Designing a minibinder against myosin-2 essential light chain

A lone tryptophan, set among phenylalanines near the N-terminus, marks one end of the binding site on our target, myosin-2 essential light chain from Endopterygota. The binder is a 72-residue protein with three helices.

The target sequence is: MHSFVWFFQAAYTEDQLAEFQEAFNLFDNRGDGKIQLAQVGECLRALGQNPTESDVKKCTHQLKPDERISFEVFLPIYQAISKARSGDTADDFIEGLRHFDKDASGYISSAELRHLLTTLGEKLTDEDVEQLLANMEDQQGNVNYEEFVRMVMSG

The starting binder is: PSLSFRILLVLYFSVQFRLYKEELEREGEGESEEELEEFLAAFRLSFRFFAAFFDIDEEEAEEILESILRNA

Predicted complex (target, then binder):
Amino acid sequence: MHSFVWFFQAAYTEDQLAEFQEAFNLFDNRGDGKIQLAQVGECLRALGQNPTESDVKKCTHQLKPDERISFEVFLPIYQAISKARSGDTADDFIEGLRHFDKDASGYISSAELRHLLTTLGEKLTDEDVEQLLANMEDQQGNVNYEEFVRMVMSG
Amino acid sequence: PSLSFRILLVLYFSVQFRLYKEELEREGEGESEEELEEFLAAFRLSFRFFAAFFDIDEEEAEEILESILRNA
Repeated sequence: MHSFVWFFQAAYTEDQLAEFQEAFNLFDNRGDGKIQLAQVGECLRALGQNPTESDVKKCTHQLKPDERISFEVFLPIYQAISKARSGDTADDFIEGLRHFDKDASGYISSAELRHLLTTLGEKLTDEDVEQLLANMEDQQGNVNYEEFVRMVMSG
Repeated sequence: PSLSFRILLVLYFSVQFRLYKEELEREGEGESEEELEEFLAAFRLSFRFFAAFFDIDEEEAEEILESILRNA
């Protein structure tokens, strides 16, 4: 549980995680640590989210209709829905990246950024990478990640 | 626009994995295989749900996910 919780501590405080667990437990009418797939939407709404049925189906279509889900499955669903709202998407990603920036510099090295972008392989050519980094890299080889995220999101 | 989301997912999840690996080094204790598996389970589920929400097909999402774990 420590490592599972650690993954979400970049996004949520201990008090928030306890609140999420408490709400989840209210839907666990059998007391077995799981809720029905059909209850996911209601549980999300109880925690202040306003997902559409399409949003919930996108997150749950890989699960069997009769599957009961644990909190360890519910929490990633909550995170995805809460962070993927179109009005907040760039800000949510920027906030996540800010946890990487321990010195609060606001920058990531262009070499590191290039290395991470190689993850996309042939989907992002070397020419594509150079175009993305054009006018983003300062004289010291650093990139303002907030400006980078906003540029990527604007197309 | 789907390339934009792929870039953001790669950046976000690579940073999170790197932060976890740095925390393991800082603690100085050997993490059990159970603790690593718990982190990876949450990491993989979160990635898959984000990718599904952004309409990235399952096969491509798995390819990107495995590349993140290999490269980060």

Every structure and every shift in binding here is a computational prediction, unconfirmed by measurement. Each round mutates the parent, meaning the best binder so far, and is compared with it.

Round 1. We begin with R18Y+E22P+I64V, and computed binding goes down sharply. In the parent, Arg18 on helix 1 forms a salt bridge with target Glu112, Ile64 on helix 3 touches target Leu120, and Glu22 has no steady partner. The mutant cannot be placed reliably. Losing the charge pair and putting proline in a helix are both plausible causes.

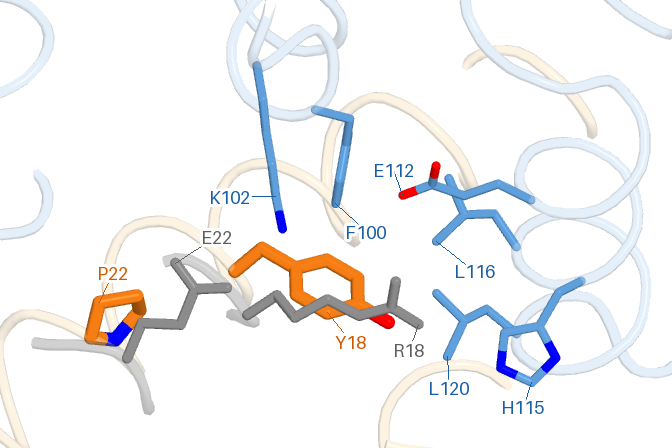
R18Y and E22P near target Glu112, His115 and Leu116, with old side chains gray, new ones orange and target residues blue. In every panel, a dashed line is a polar contact in that particular model; the text counts only contacts that most of the models share.

Round 2. L3F+E31N+L36W is predicted to be neutral, so the parent stays. At the start of helix 1, phenylalanine trades leucine's contact with target Leu124 for one with Lys123. Binder Asn31, in a loop, and Trp36, on helix 2, find no lasting partner, and their predecessors made little or no contact.

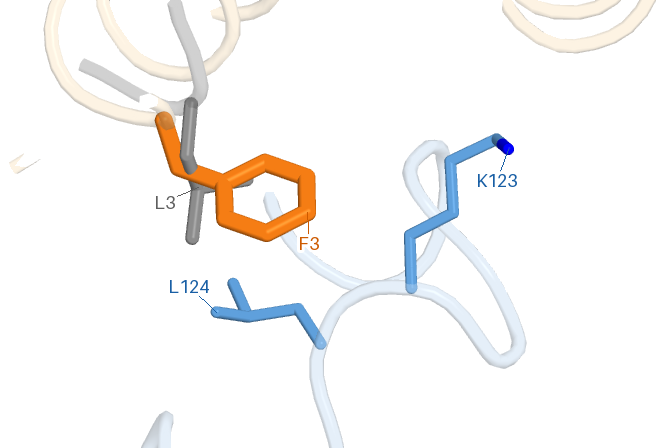
L3F beside target Lys123 and Leu124.

Round 3. For R18H+E35K+E60Q, the predicted effect is negative. The parent uses Arg18 to pair with target Glu112, Glu35 for a backbone hydrogen bond with target Ser3, and Glu60 to touch target Lys123. All three charges change and no dependable complex emerges, so we cannot separate their effects.

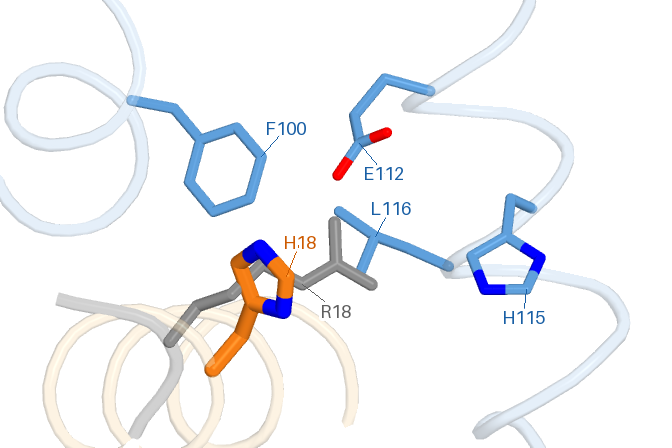
R18H with target Phe100, Glu112, His115 and Leu116.

Round 4. E60I alone is predicted to be deleterious. Glutamate at this helix 3 position lies against target Lys123, and with isoleucine the binder's placement becomes uncertain. An acid may suit the neighboring lysine better than an uncharged side chain, which would fit the previous round too.

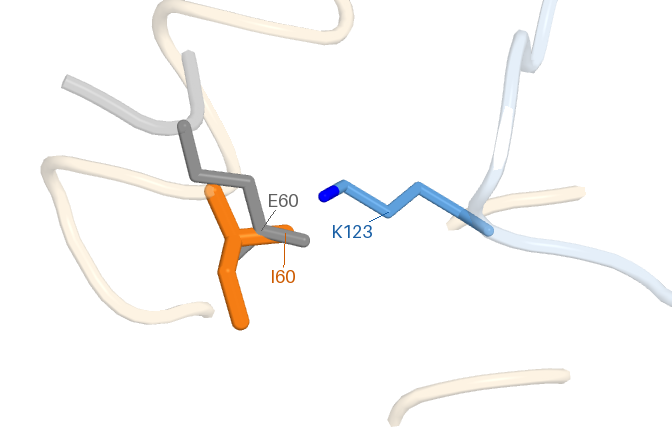
E60I next to target Lys123.

Round 5. With V15G+E23R+F49V, computed binding holds steady, and we keep the parent. On helix 1, glycine gives up valine's contacts with target Leu97 and Phe100, only grazing that surface, while arginine rests on target Trp6 as glutamate did. On helix 2, valine still reaches target Cys59, Pro76 and Ile77, so a smaller nonpolar group seems tolerable there in this combination.

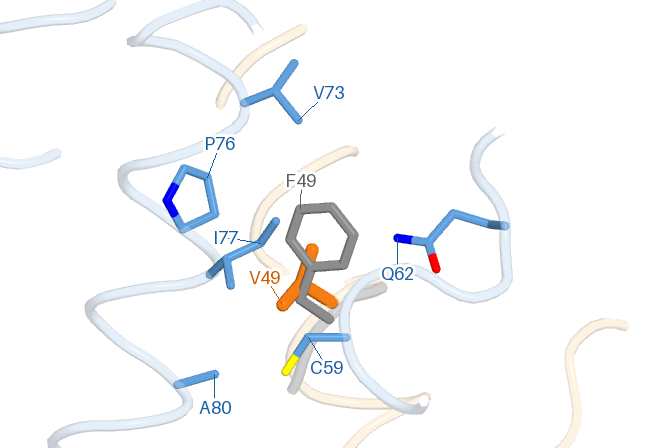
F49V among target Cys59, Pro76 and Ile77.

Round 6. Q16I+L19M+E35D is predicted to be beneficial and becomes the parent. On helix 1, Gln16 only brushed the target, whereas isoleucine settles against target Phe7 and Phe100. Binder Met19 keeps leucine's contact with Phe100 and reaches target Lys102 in place of Trp6 and His99. Binder Asp35 preserves the backbone hydrogen bond with target Ser3. A nonpolar side chain between two aromatic rings is an attractive explanation, though it is not tested alone.

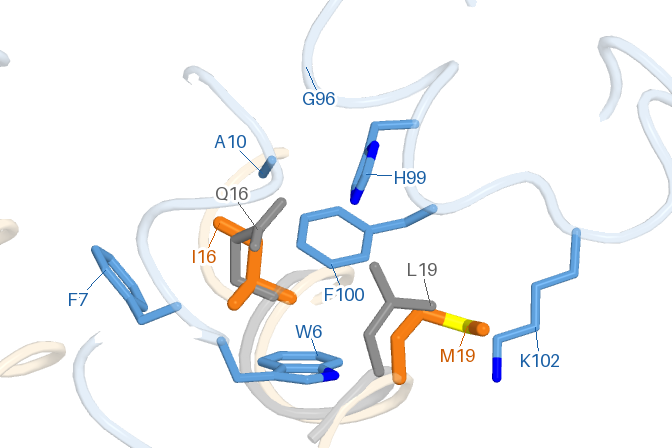
L19M and Q16I near target Trp6, Phe7, Phe100 and Lys102.

Round 7. Now comes S14Q, and the predicted effect is strongly negative. Serine on helix 1 sits against target Leu116. Glutamine keeps that contact and even adds a hydrogen bond to target Thr119, but binder Arg6, Leu9 and Val10 each lose a contact. The longer side chain probably crowds a closely fitted surface.

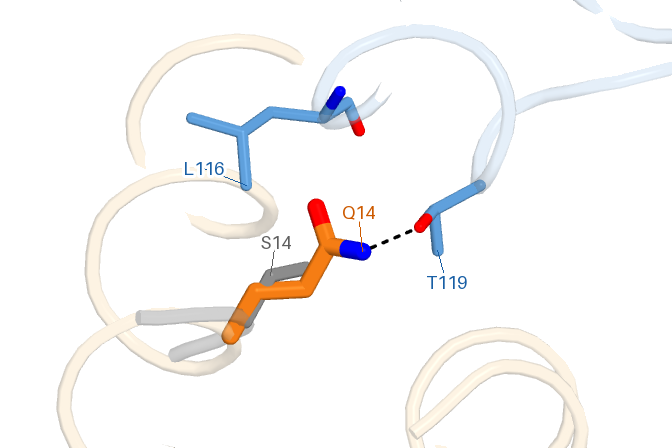
S14Q with target Leu116 and Thr119.

Round 8. With V10A+E23R+F50E, computed binding goes up, and all three mutations carry forward. On helix 2, Phe50 lay across target Gln79, Ala80, Lys83 and Phe93; glutamate keeps Ala80 and Lys83 and forms a salt bridge with the lysine. On helix 1, Ala10 retains only target Leu120, letting go of Leu116 and Thr119. Binder Arg23 stays on target Trp6 but loses glutamate's salt bridge with Lys102. The new charge pair may help, though the credit belongs to the set.

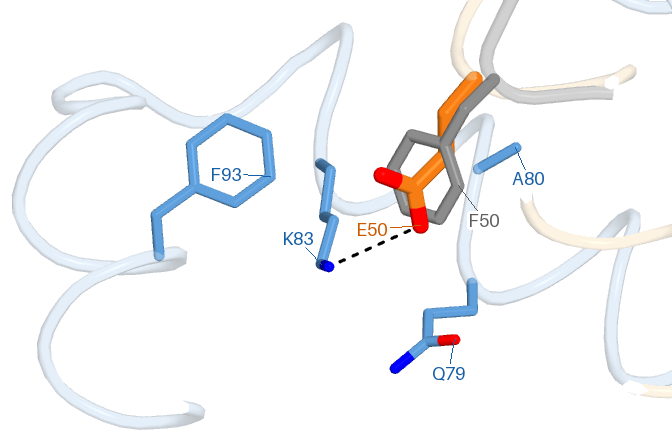
F50E with target Gln79, Ala80, Lys83 and Phe93.

Round 9. The predicted effect of F53L is positive, giving us a new parent. Near the end of helix 2, leucine touches the same target residues as phenylalanine: Asp55, Lys58, Cys59, Ala80, Ile81 and Ala84. Nearby, binder Arg48 gains a backbone hydrogen bond with target Gln62, and binder Ala52 meets target Lys58. The smaller side chain may let the helix seat better, even though helix 3 loses some polar contacts.

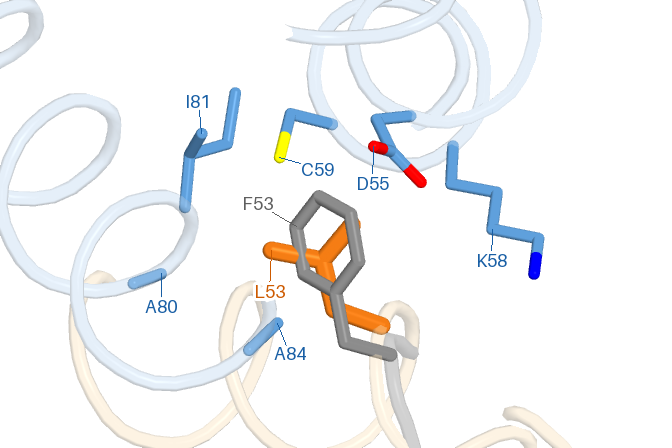
F53L surrounded by target Asp55, Lys58, Cys59, Ala80, Ile81 and Ala84.

Round 10. S67N leaves computed binding about where it was and is not kept. Asparagine on helix 3 touches target Thr119, as serine did, and adds a hydrogen bond to its backbone. Binder Asn71 meanwhile loses its bond with target His115, so this may be an even trade.

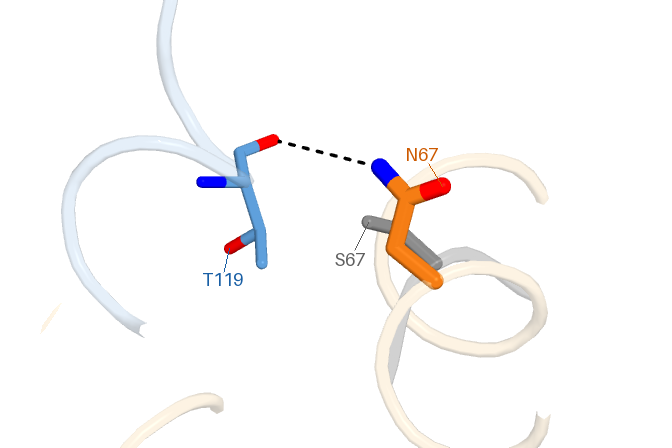
S67N beside target Thr119.

Round 11. L11F+Y12E+Y20R, all on helix 1, is predicted to be strongly deleterious. Binder Phe11 keeps target Leu97 and Leu116 and adds Leu113 and Leu120, but loses Phe148. Binder Glu12 leaves target Gly96 and Leu97 and pairs with Lys83, close to the like charge of Asp92. Binder Arg20 moves from target Ser3 and Trp6 to Phe7 and Ala10. The whole binder shifts, perhaps pushed by the bulkier ring at position 11.

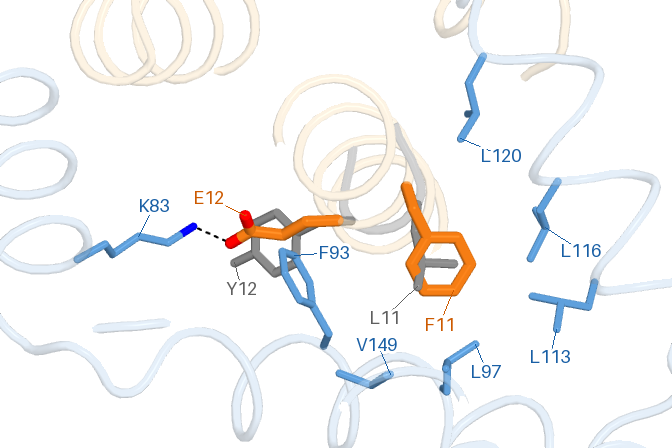
L11F and Y12E with target Lys83, Phe93, Leu97, Leu113 and Leu116.

Round 12. Computed binding goes down with L3W+S4I+I7W. At the start of helix 1, Trp3 adds target Leu132 to its Leu124 contact, but Ile4 cannot make serine's hydrogen bond to the backbone of target Val152. Binder Trp7 gains target Leu116 while losing isoleucine's contacts with Leu124, Phe148 and Val152. Extra bulk seems a poor substitute for the original fit.

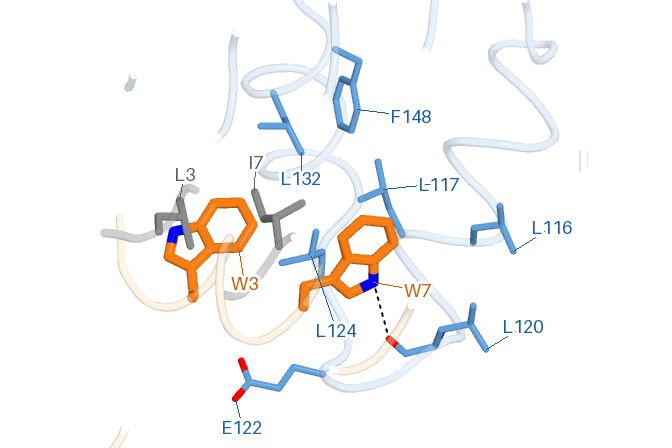
I7W and L3W near target Leu117, Leu120, Leu124, Leu132 and Phe148.

Round 13. F49T has a large negative predicted effect. Threonine on helix 2 keeps target Cys59 and Ile77 but swaps Pro76 for Ala80. Similarly sized valine was tolerated in round 5, although in an earlier parent and with other mutations. The likelier problem is therefore a hydroxyl group in a nonpolar pocket.

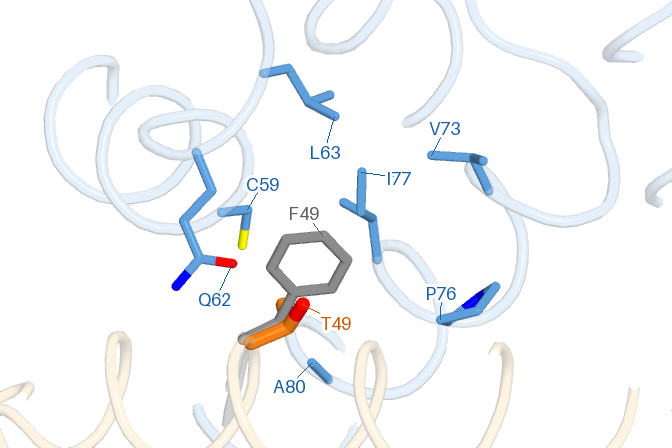
F49T with target Cys59, Pro76, Ile77 and Ala80.

Round 14. Y12E by itself is predicted to be neutral, and the parent stands. Tyrosine's contacts with target Phe93, Gly96 and Leu97 give way to a salt bridge with Lys83, which may compensate. This suggests that the loss in round 11 involved L11F or Y20R.

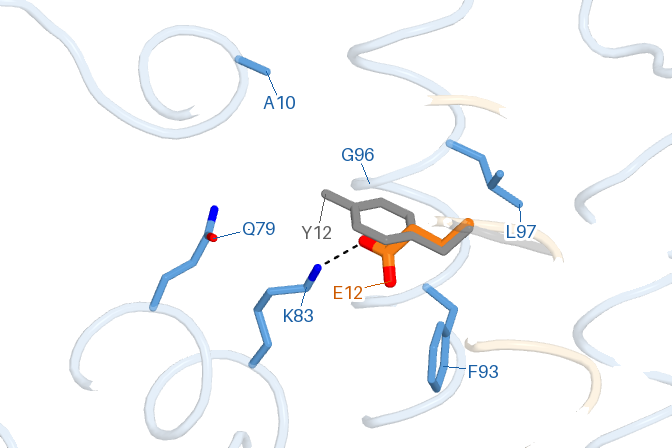
Y12E near target Lys83, Phe93, Gly96 and Leu97.

Round 15. With Y12F+F39M+S46K, computed binding goes down steeply. Binder Phe12 keeps target Gly96 and Leu97 but loses Phe93. On helix 2, Met39 holds only target Ser3, giving up Trp6 and Phe7. Binder Lys46 leaves target Phe7 for Phe8 and a hydrogen bond with Gln79, bringing its positive charge close to Lys83. Since position 12 tolerates glutamate, the helix 2 mutations are the stronger suspects.

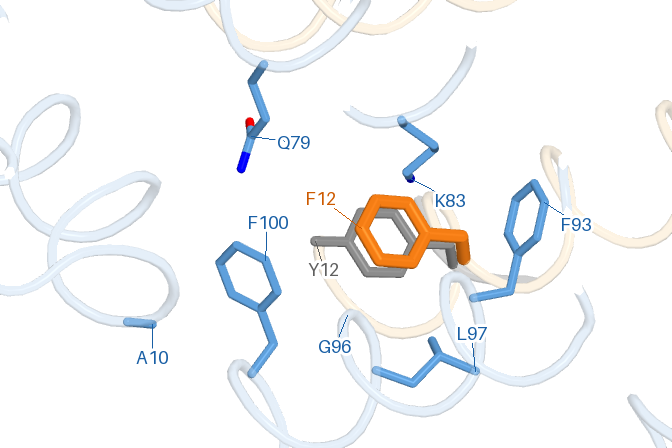
Y12F with target Phe93, Gly96, Leu97 and Phe100.

Round 16. Y12M+M19E+Y20L is predicted to be deleterious. Along helix 1, Met12 keeps target Phe93 and Gly96 but loses Leu97, and Leu20 retains target Trp6 while exchanging Ser3 for Phe7. Binder Glu19 touches only target His99, where methionine reached Trp6, Phe100 and Lys102. A charge may be ill suited to that largely aromatic patch.

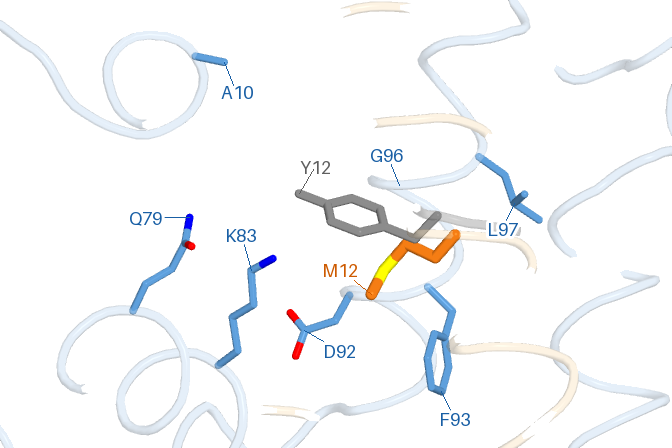
Y12M near target Phe93, Gly96 and Leu97.

Round 17. For R6M+F13L+E50V, the predicted effect is negative and large. On helix 1, Met6 only skims target Leu120, which arginine touched, and Leu13 loses phenylalanine's contact with target Phe7. On helix 2, Val50 keeps target Ala80 but forfeits the Lys83 salt bridge. Any of these losses could contribute.

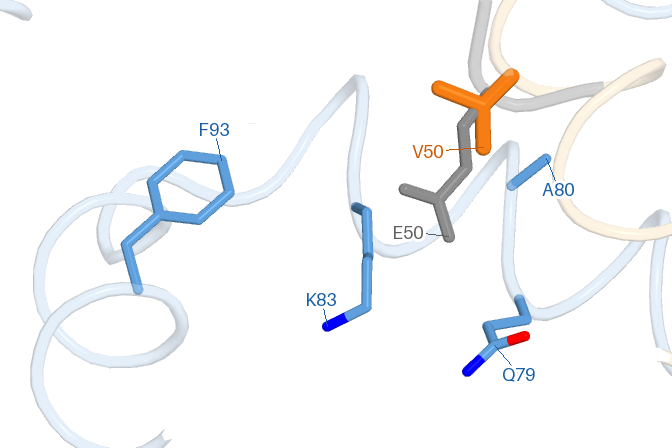
E50V beside target Ala80 and Lys83.

Round 18. R6E+R26N+F54Y makes no clear difference to computed binding and is not adopted. On helix 1, Glu6 turns from target Leu120 to Lys123, and Asn26 removes a positive charge near target Lys102. At the end of helix 2, tyrosine matches phenylalanine's contacts with target Ala84, Thr89 and Phe93. Arginine at position 6 thus looks replaceable.

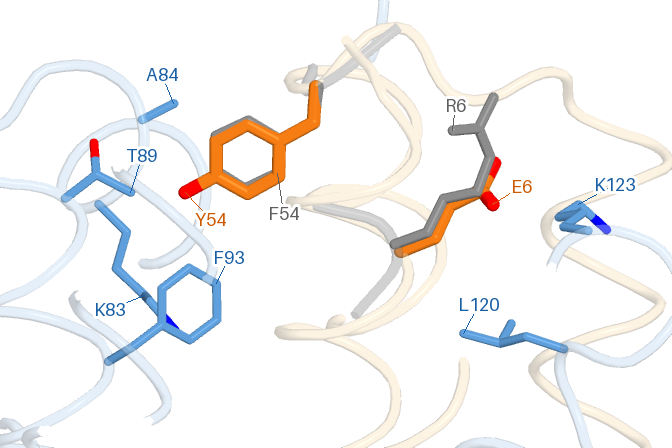
F54Y and R6E with target Ala84, Thr89, Phe93, Leu120 and Lys123.

Round 19. With A42G, computed binding goes down. Alanine's methyl group on helix 2 nestles against target Phe4 and Phe8, whereas glycine makes only glancing contact with target Phe4 and Pro76. It probably leaves a gap and may also loosen the helix.

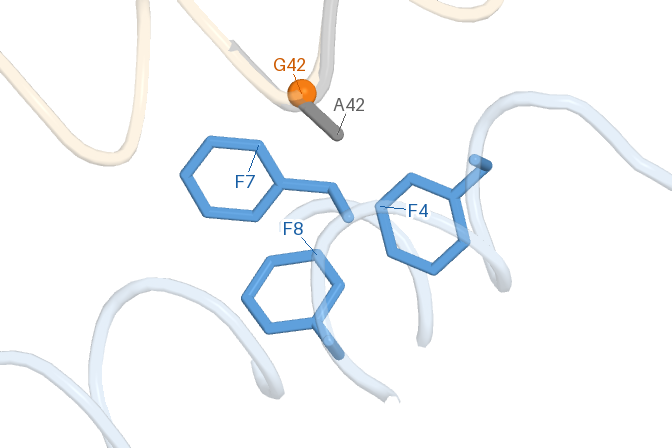
A42G next to target Phe4, Phe7 and Phe8.

The best design is the parent from round 9, carrying V10A+Q16I+L19M+E23R+E35D+F50E+F53L. Its predicted binding is far better than that of the starting binder, and its interface is modelled with confidence.

The final sequence is: PSLSFRILLALYFSVIFRMYKERLEREGEGESEEDLEEFLAAFRLSFRFEAALFDIDEEEAEEILESILRNA

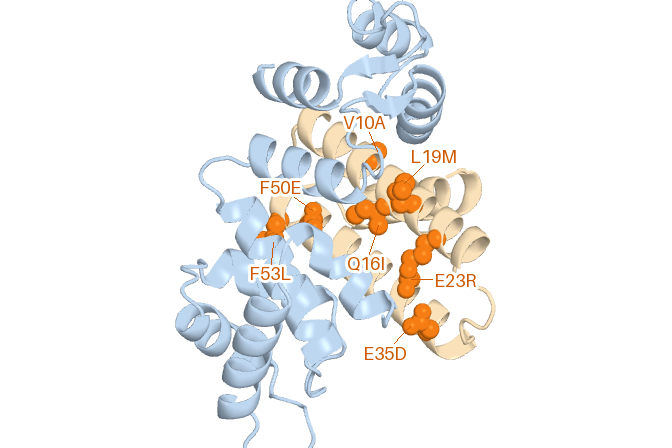
The final complex, with the target pale blue, the binder pale orange and side chains that differ from the start shown as orange spheres.

So what does this target want? The predictions favor two closely fitted, largely nonpolar helices. On binder helix 1, Ile7, Leu8 and Leu11 cover the target's C-terminal hydrophobic surface, while Ile16 and Met19 meet the aromatic patch of target Trp6, Phe7 and Phe100. On binder helix 2, Phe39 and Ala42 fit the target's N-terminal rings. Single mutations give the clearest guidance: a small residue at binder position 14, alanine over glycine at 42, a nonpolar side chain at 49, leucine over phenylalanine at 53, and glutamate over isoleucine at 60.

The favored design also pairs binder Arg18 with target Glu112 and binder Glu50 with target Lys83, though neither pair is tested alone. Binder positions 12 and 67 allow some variation. On the weaker evidence of combined mutations, the predictions discourage bulky rings at binder positions 7 and 11, an acid at 19, proline within helix 1, and a positive charge beside target Lys83.